# Editing a nanobody against an EthD family reductase

The target is a bacterial protein from the EthD reductase family, and the sequence used here may cover just one domain of it. The binding site combines a helical stretch, neighboring beta strands and a short loop. The binder is a nanobody, a single antibody domain whose variable loops are CDR1, CDR2 and CDR3.

Target sequence: MIKATVFYPGEGRFDLGYYLNSHIPLLEKLMKPYGLVHVEVDRGIAGGGPGEAAPFAVMAHMVFDSIEDFEKASGAHDADLAADVKHFTDLEPIFQVSEIIR

Starting nanobody: QVQLQESGGGLVQAGGSLRLSCAVSGSGFRIHVVGWYRQAPGKQREFVASITSNGNTFYRDSVKGRFTISRDNAKNTVYLQMNSLKPEDTAVYYCNAVASRRGRPSFWKDYWGQGTQVTVSS

Predicted structure:
Amino acid sequence: MIKATVFYPGEGRFDLGYYLNSHIPLLEKLMKPYGLVHVEVDRGIAGGGPGEAAPFAVMAHMVFDSIEDFEKASGAHDADLAADVKHFTDLEPIFQVSEIIR
Amino acid sequence: QVQLQESGGGLVQAGGSLRLSCAVSGSGFRIHVVGWYRQAPGKQREFVASITSNGNTFYRDSVKGRFTISRDNAKNTVYLQMNSLKPEDTAVYYCNAVASRRGRPSFWKDYWGQGTQVTVSS
């Protein structure tokens, strides 16, 4: 299985209400036909050192059955999801795809 | 780098039409969304219209039915046809692209053109 992670670095506008009630449901609707298994959303609360702010305001983790499924879903729907980002944040997301090994 | 070049702005009487063009170039990038924003003096930049690489279109409510966004993939150009123009449409119009670098994990970034002036007179 693989995990696609979206990181929203820094501080700035992030409308969690829209994200959780509109963006994530849109993502699930578009991606479930392409093997999306699970979505988790995290709000950053702290960094690694004493008093250190979280480096990422929000993270979203999407689990897919395979890298092929993720690539098809991404190819089909990234544009629509990218268009929606401005509705909840001005932060620029960073992406990583990982293999789940444990 | 993604480069955006707008053209087609100008002076027009109320009720008239203009077509804006945005030529998009960016070897090595995937272009997800191209759109138009506008900014009048003393106001915040505001969304006007956008088109995705899949062809889906989105409009600010105040321009629906008057403005049409379209794309010519052969020319890598996005158009904004503006009909029934009103004095309230007077602004600098900016092309925007949301893009990411091909072939690596990367983030979606905004790229902006220089802007083109649209002035609608009574």

Residues are numbered sequentially along each chain, not by an antibody scheme. All structures and binding outcomes here come from computation, not measurement.

At the start, the nanobody's H32 and V33 rest against the target's helical stretch, and its N56 hydrogen-bonds to target D80. In CDR3, F107 meets target P93, W108 lies across target D78, L81, A82, V85 and F95, and D110 pairs with target K86. Each round edits the best design so far, called the template, and is judged against it.

## Round 1: V98D

What happens when an acid replaces a valine in CDR3?

Result: The design ranks worse. V98 only grazes target A82, and with aspartate the model finds no reliable binding arrangement. A charge may be costly beside a nonpolar alanine.

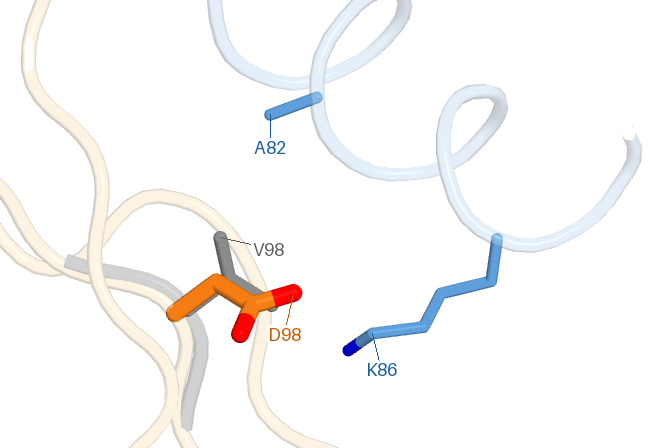
V98D laid onto the earlier pose near target A82 and K86, with the old side chain in gray, the new one in orange and target residues in blue. Each close-up shows one of several predicted models, with close polar atoms joined by dashes; some don't hold up in repeat predictions, and the text doesn't count them.

## Round 2: S106I

How does a branched, nonpolar side chain fare at this CDR3 position?

Result: Predicted affinity decreases. S106 brushes target F95, which looks like a reasonable partner for isoleucine, yet the variant cannot be placed with confidence. Branching next to the backbone may suit the loop poorly.

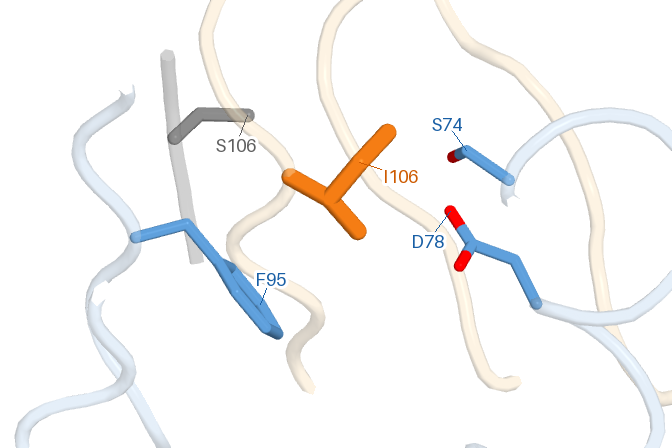
S106I laid onto the earlier pose, with target S74, D78 and F95.

## Round 3: S53G

What does removing a small CDR2 side chain do?

Result: The predicted effect is negative. S53 has only marginal contact with target A79, but the glycine variant has no dependable pose. Added loop flexibility is one possible cause.

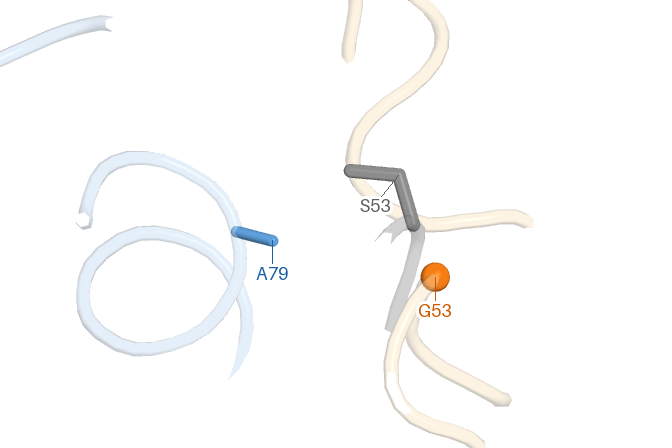
S53G beside target A79.

## Round 4: N96G

And what about glycine at the base of CDR3?

Result: This variant is predicted to bind worse. N96 has no consistent target contact in the template, and the variant's placement is uncertain, so contacts do not explain the decline.

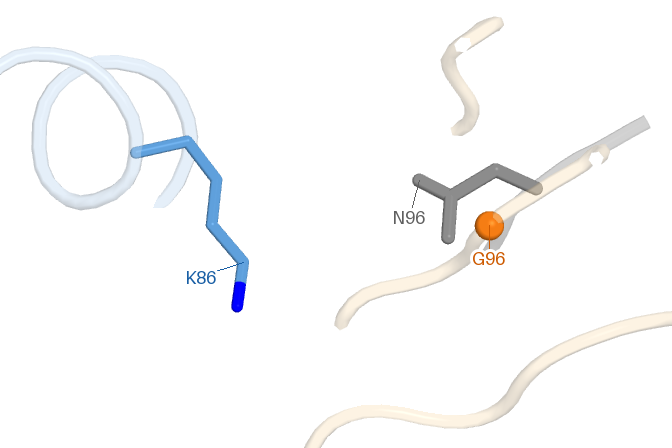
N96G with target K86.

## Round 5: P105V

What follows from trading a CDR3 proline for valine?

Result: The ranking is about the same. P105 skims target F95, whereas valine settles against target I67. Elsewhere, the nanobody's V98 gains contact with target A82, while its N56 loses the hydrogen bond to target D80. These shifts may cancel, and the template keeps proline.

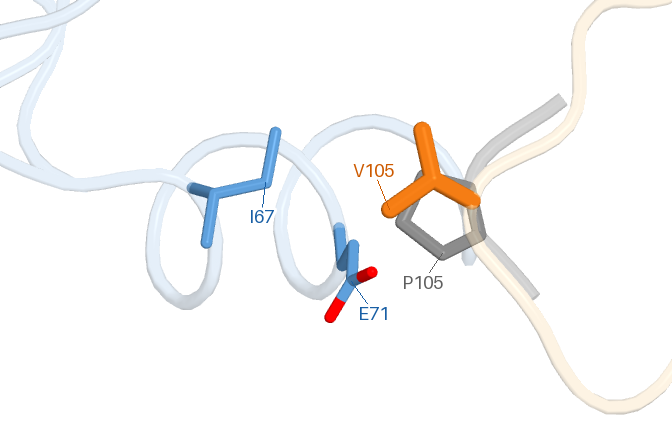
P105V with target I67 and E71, the old binder laid onto the new pose.

## Round 6: T52I

How does isoleucine compare with threonine in CDR2?

Result: The edit is predicted to diminish binding. T52 lies at the edge of contact with target A79, D80 and A83, and the variant yields no trustworthy complex. A larger side chain may crowd the helix.

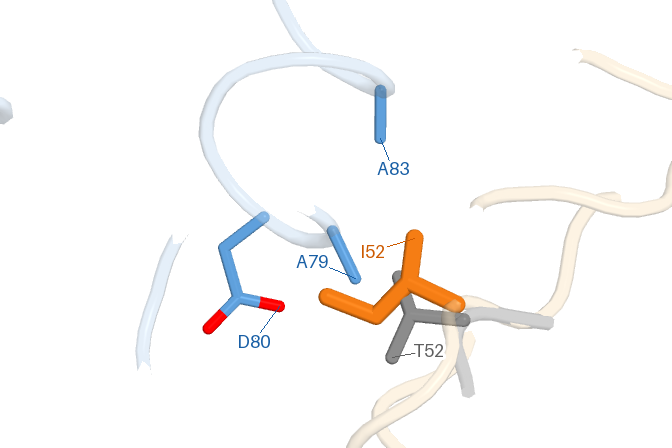
T52I laid onto the earlier pose, with target A79, D80 and A83.

## Round 7: D110E

What if this CDR3 acid grows by one carbon?

Result: It ranks worse. D110 forms a salt bridge with target K86 but also sits near the like charge of target E92. Glutamate leaves the model without a convincing pose, perhaps because its reach disturbs the pairing without removing the repulsion.

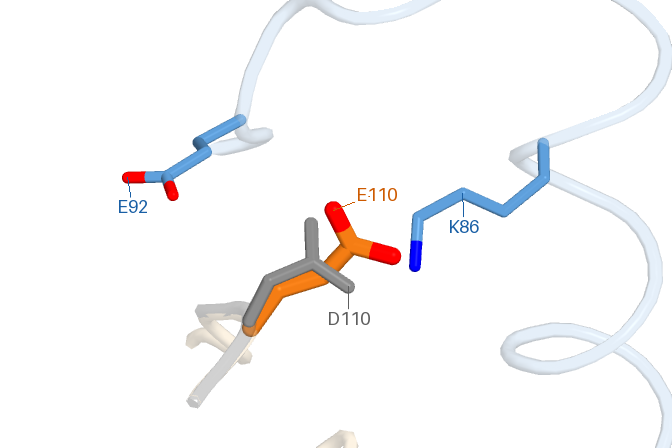
D110E laid onto the earlier pose, with target K86 and E92.

## Round 8: N54Y

How does an aromatic ring fare in CDR2?

Result: Predicted affinity goes down. N54 lightly touches target A76, A79 and D80, and no reliable arrangement emerges with tyrosine. The ring may be too bulky this close to the helix.

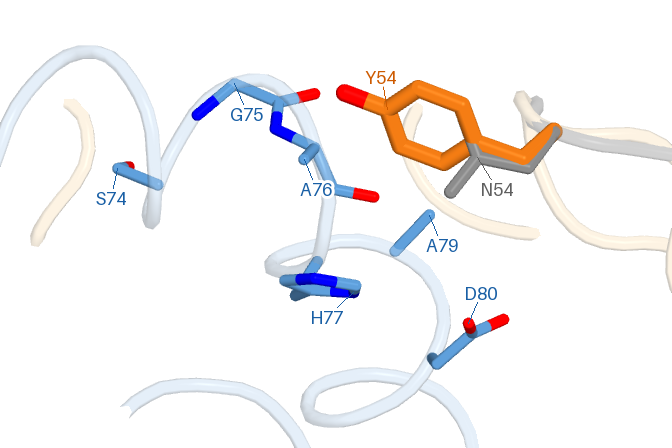
N54Y laid onto the earlier pose, with target S74, G75, A76, H77, A79 and D80.

## Round 9: D110Y

What happens when tyrosine replaces the CDR3 aspartate?

Result: The design is predicted to bind better and becomes the template. The salt bridge to target K86 goes, but so does the close approach of like charges at target E92. Y110 instead lies against target E92 and P93, and the nanobody's F107 gains contact with target V97.

Together with D110E, this suggests that a neutral ring suits this loop better than an acid. A salt bridge can be worth giving up when it comes with nearby repulsion.

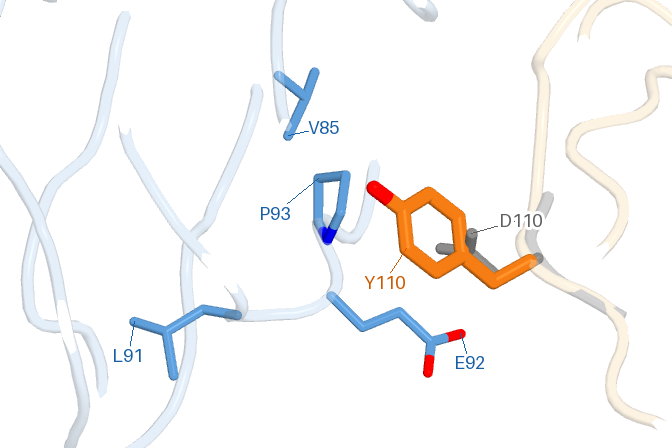
D110Y with target V85, L91, E92 and P93, the old binder laid onto the new pose.

## Round 10: R104K

Does it matter which positive residue sits here in CDR3?

Result: Predicted affinity is essentially unchanged. R104 leans against target E71, while lysine makes no lasting target contact. That contact appears to contribute little, and the template keeps arginine.

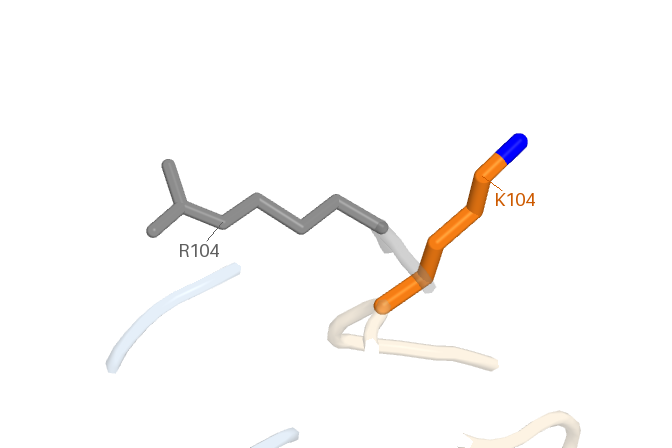
R104K, the old binder laid onto the new pose, with no target residue close enough to draw.

## Round 11: V33F

What does enlarging this CDR1 valine to phenylalanine do?

Result: The variant ranks worse. V33 nestles against target A82 and A83, and with phenylalanine the complex can no longer be modelled confidently. Alanines let a partner approach the helix closely, which may leave little room for a ring.

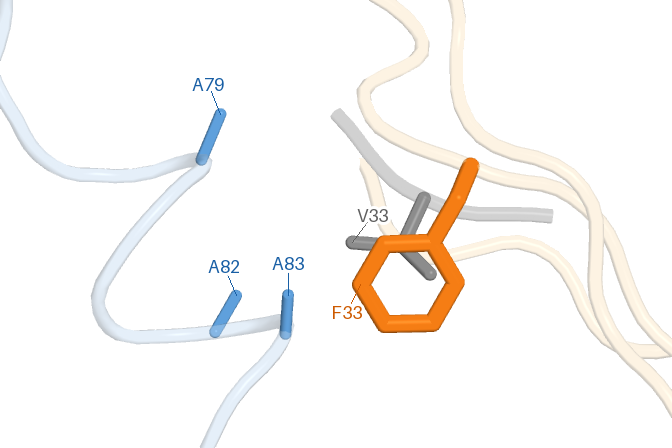
V33F with target A79, A82 and A83.

## Round 12: S106F

How does phenylalanine fare in place of the CDR3 serine?

Result: Predicted affinity increases greatly, and this becomes the template. In the previous one, S106 offers a backbone hydrogen bond to target S74. F106 bonds through its backbone to target D78 instead, and its ring sits among target A4, V6, M62, F70, F95 and V97. The nanobody's P105 also gains contact with target S74, and its W108 a hydrogen bond to target D78.

Burying a ring in this hydrophobic pocket probably drives the gain. The earlier isoleucine, though tested before Y110 was present, suggests that shape matters as well as nonpolar character.

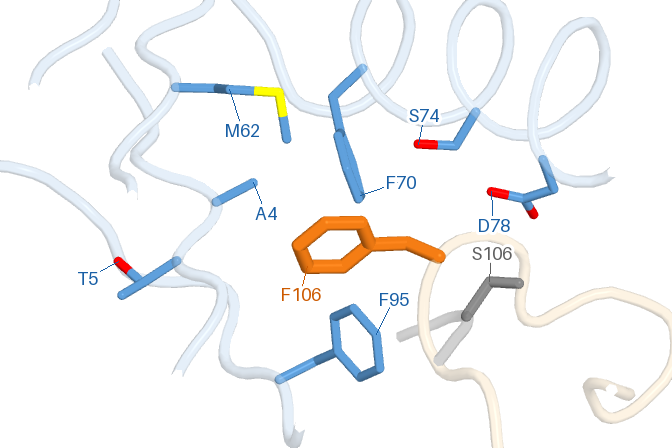
S106F with target A4, T5, M62, F70, S74, D78 and F95, the old binder laid onto the new pose.

## Round 13: V33I

What about adding just one carbon to the CDR1 valine?

Result: The predicted effect is negative. I33 meets target A82 and A83 just as valine does, but CDR3 contacts shift. W108 gains target V85 and P93 while losing L81 and its hydrogen bond to D78, and the nanobody's Y110 loses target P93. Even a little extra bulk may change how the binder sits.

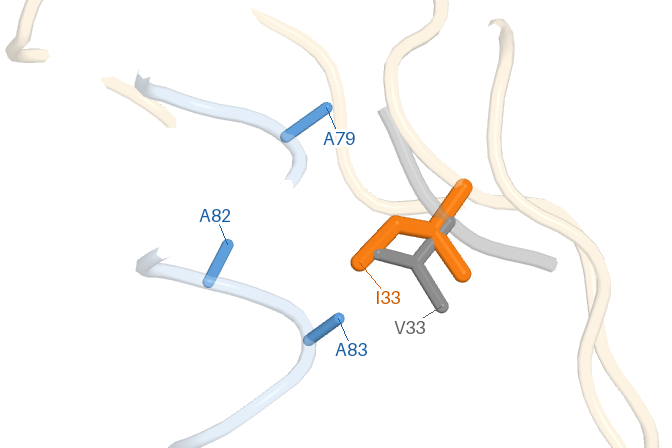
V33I with target A79, A82 and A83.

## Round 14: V33F

How does this CDR1 edit fare now that the template carries F106?

Result: It is predicted to bind far worse. This time there is a pose, with F33 against the same target A82 and A83. The nanobody's W112 gains a hydrogen bond to target E92, but its Y110 loses a backbone bond to that residue and its F58 loses target A83. Every enlargement tried at position 33 is consistent with a tight space.

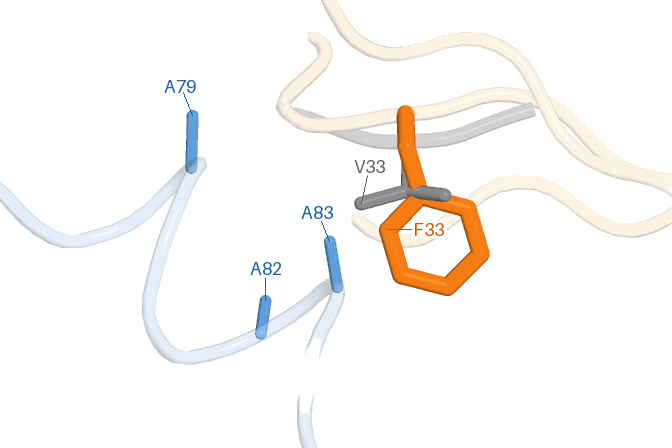
V33F with target A79, A82 and A83.

## Round 15: N54D

What happens when a CDR2 amide becomes an acid of similar shape?

Result: Predicted affinity decreases sharply. In this template N54 hydrogen-bonds to target D80. Aspartate cannot donate that bond and puts one negative charge beside another, a likely cause of the drop. The nanobody's F58 also loses target H87, and W108 again gives up target L81 and its D78 hydrogen bond while gaining V85 and P93. With N54Y, this points to a need for a compact, neutral donor.

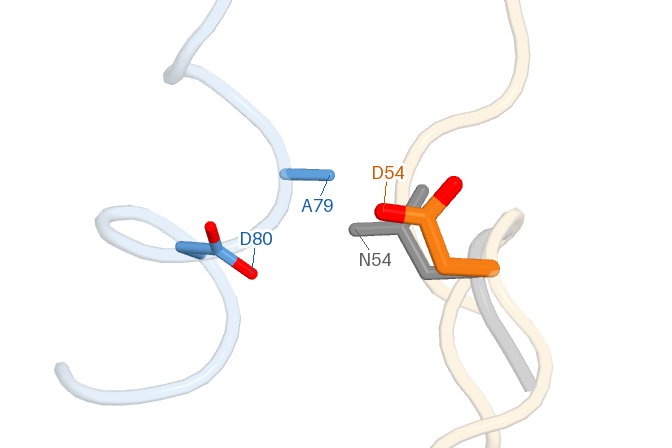
N54D with target A79 and D80.

## Round 16: T52S

What does trimming a methyl group from the CDR2 threonine do?

Result: The edit is predicted to boost binding and joins the template. T52 grazes target A79 and A83, and serine only A83. The gains are elsewhere: the nanobody's framework residue Y37 and CDR3 residue N96 both form hydrogen bonds to target K86, and W108 picks up target V85, although F58 loses target A83. A smaller residue may let the binder settle more comfortably, which also fits the T52I outcome.

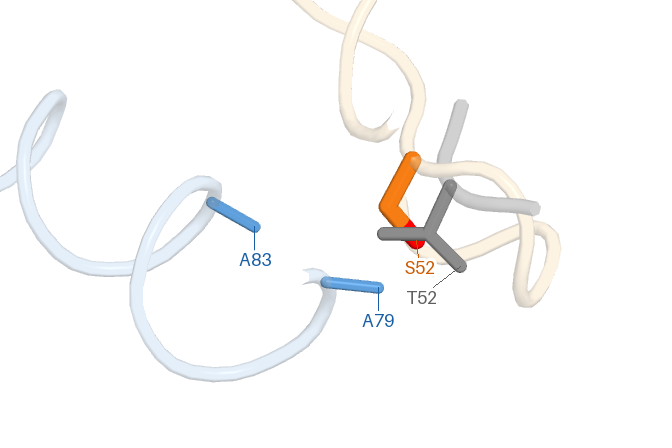
T52S with target A79 and A83.

## Round 17: F106L

How does leucine compare with the ring at position 106?

Result: The design ranks far worse, so F106 stays. Leucine keeps contact with target F70 and F95 but loses A4, V6, M62 and V97. Its backbone bonds to target S74 as well as D78. The nanobody's Y37 and N96 lose their bonds to target K86, and its P105 loses target G75. Leucine apparently underfills the pocket, and an extra backbone bond does not compensate.

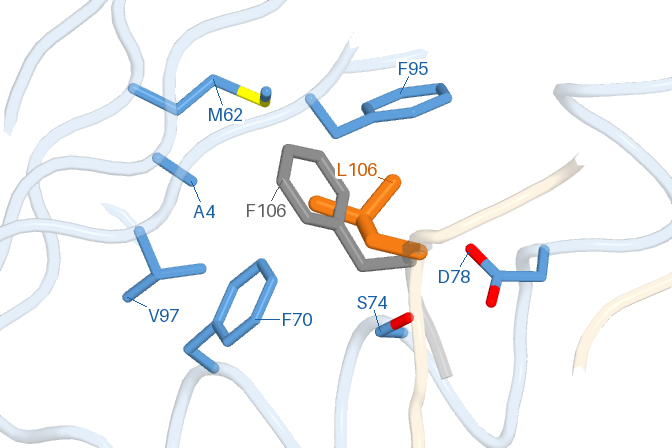
F106L with target A4, M62, F70, S74, D78, F95 and V97.

## The best design

The best design carries D110Y, S106F and T52S. It ranks far better than the starting nanobody, and its interface is predicted with confidence.

Final nanobody: QVQLQESGGGLVQAGGSLRLSCAVSGSGFRIHVVGWYRQAPGKQREFVASISSNGNTFYRDSVKGRFTISRDNAKNTVYLQMNSLKPEDTAVYYCNAVASRRGRPFFWKYYWGQGTQVTVSS

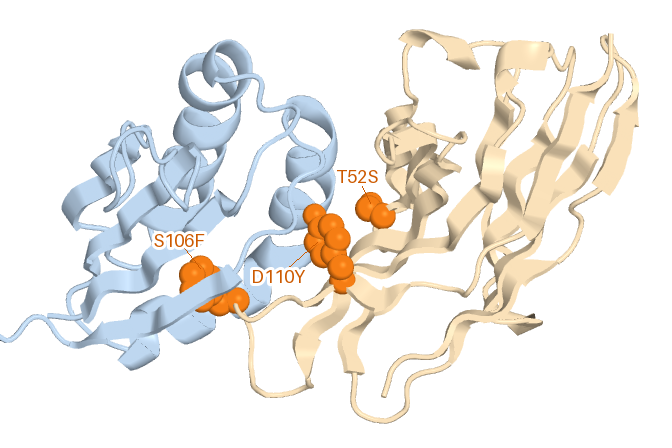
The final complex, with the target in pale blue, the binder in pale orange and side chains that differ from the start as orange spheres.

## What this target wants

Above all, the predictions favor an aromatic ring at binder position 106, filling the pocket lined by target A4, V6, M62, F70, F95 and V97. Binder F107 and W108, neither of them varied here, extend that contact over the strands and helix. At position 110, a neutral ring against target E92 and P93 is preferred to an acid.

Along the helix, the predictions favor compact side chains: valine at binder position 33 against target A82 and A83, serine at 52, and asparagine at 54 to bond with target D80. Target K86 is met by neutral hydrogen-bond partners, the binder's Y37 and N96. Binder positions 104 and 105 tolerate the single alternative tried at each.

The edits to avoid, by these predictions, are added bulk at binder positions 33, 52 and 54, acids at 54, 98 and 110, glycine at 53 or 96, and isoleucine or leucine at 106.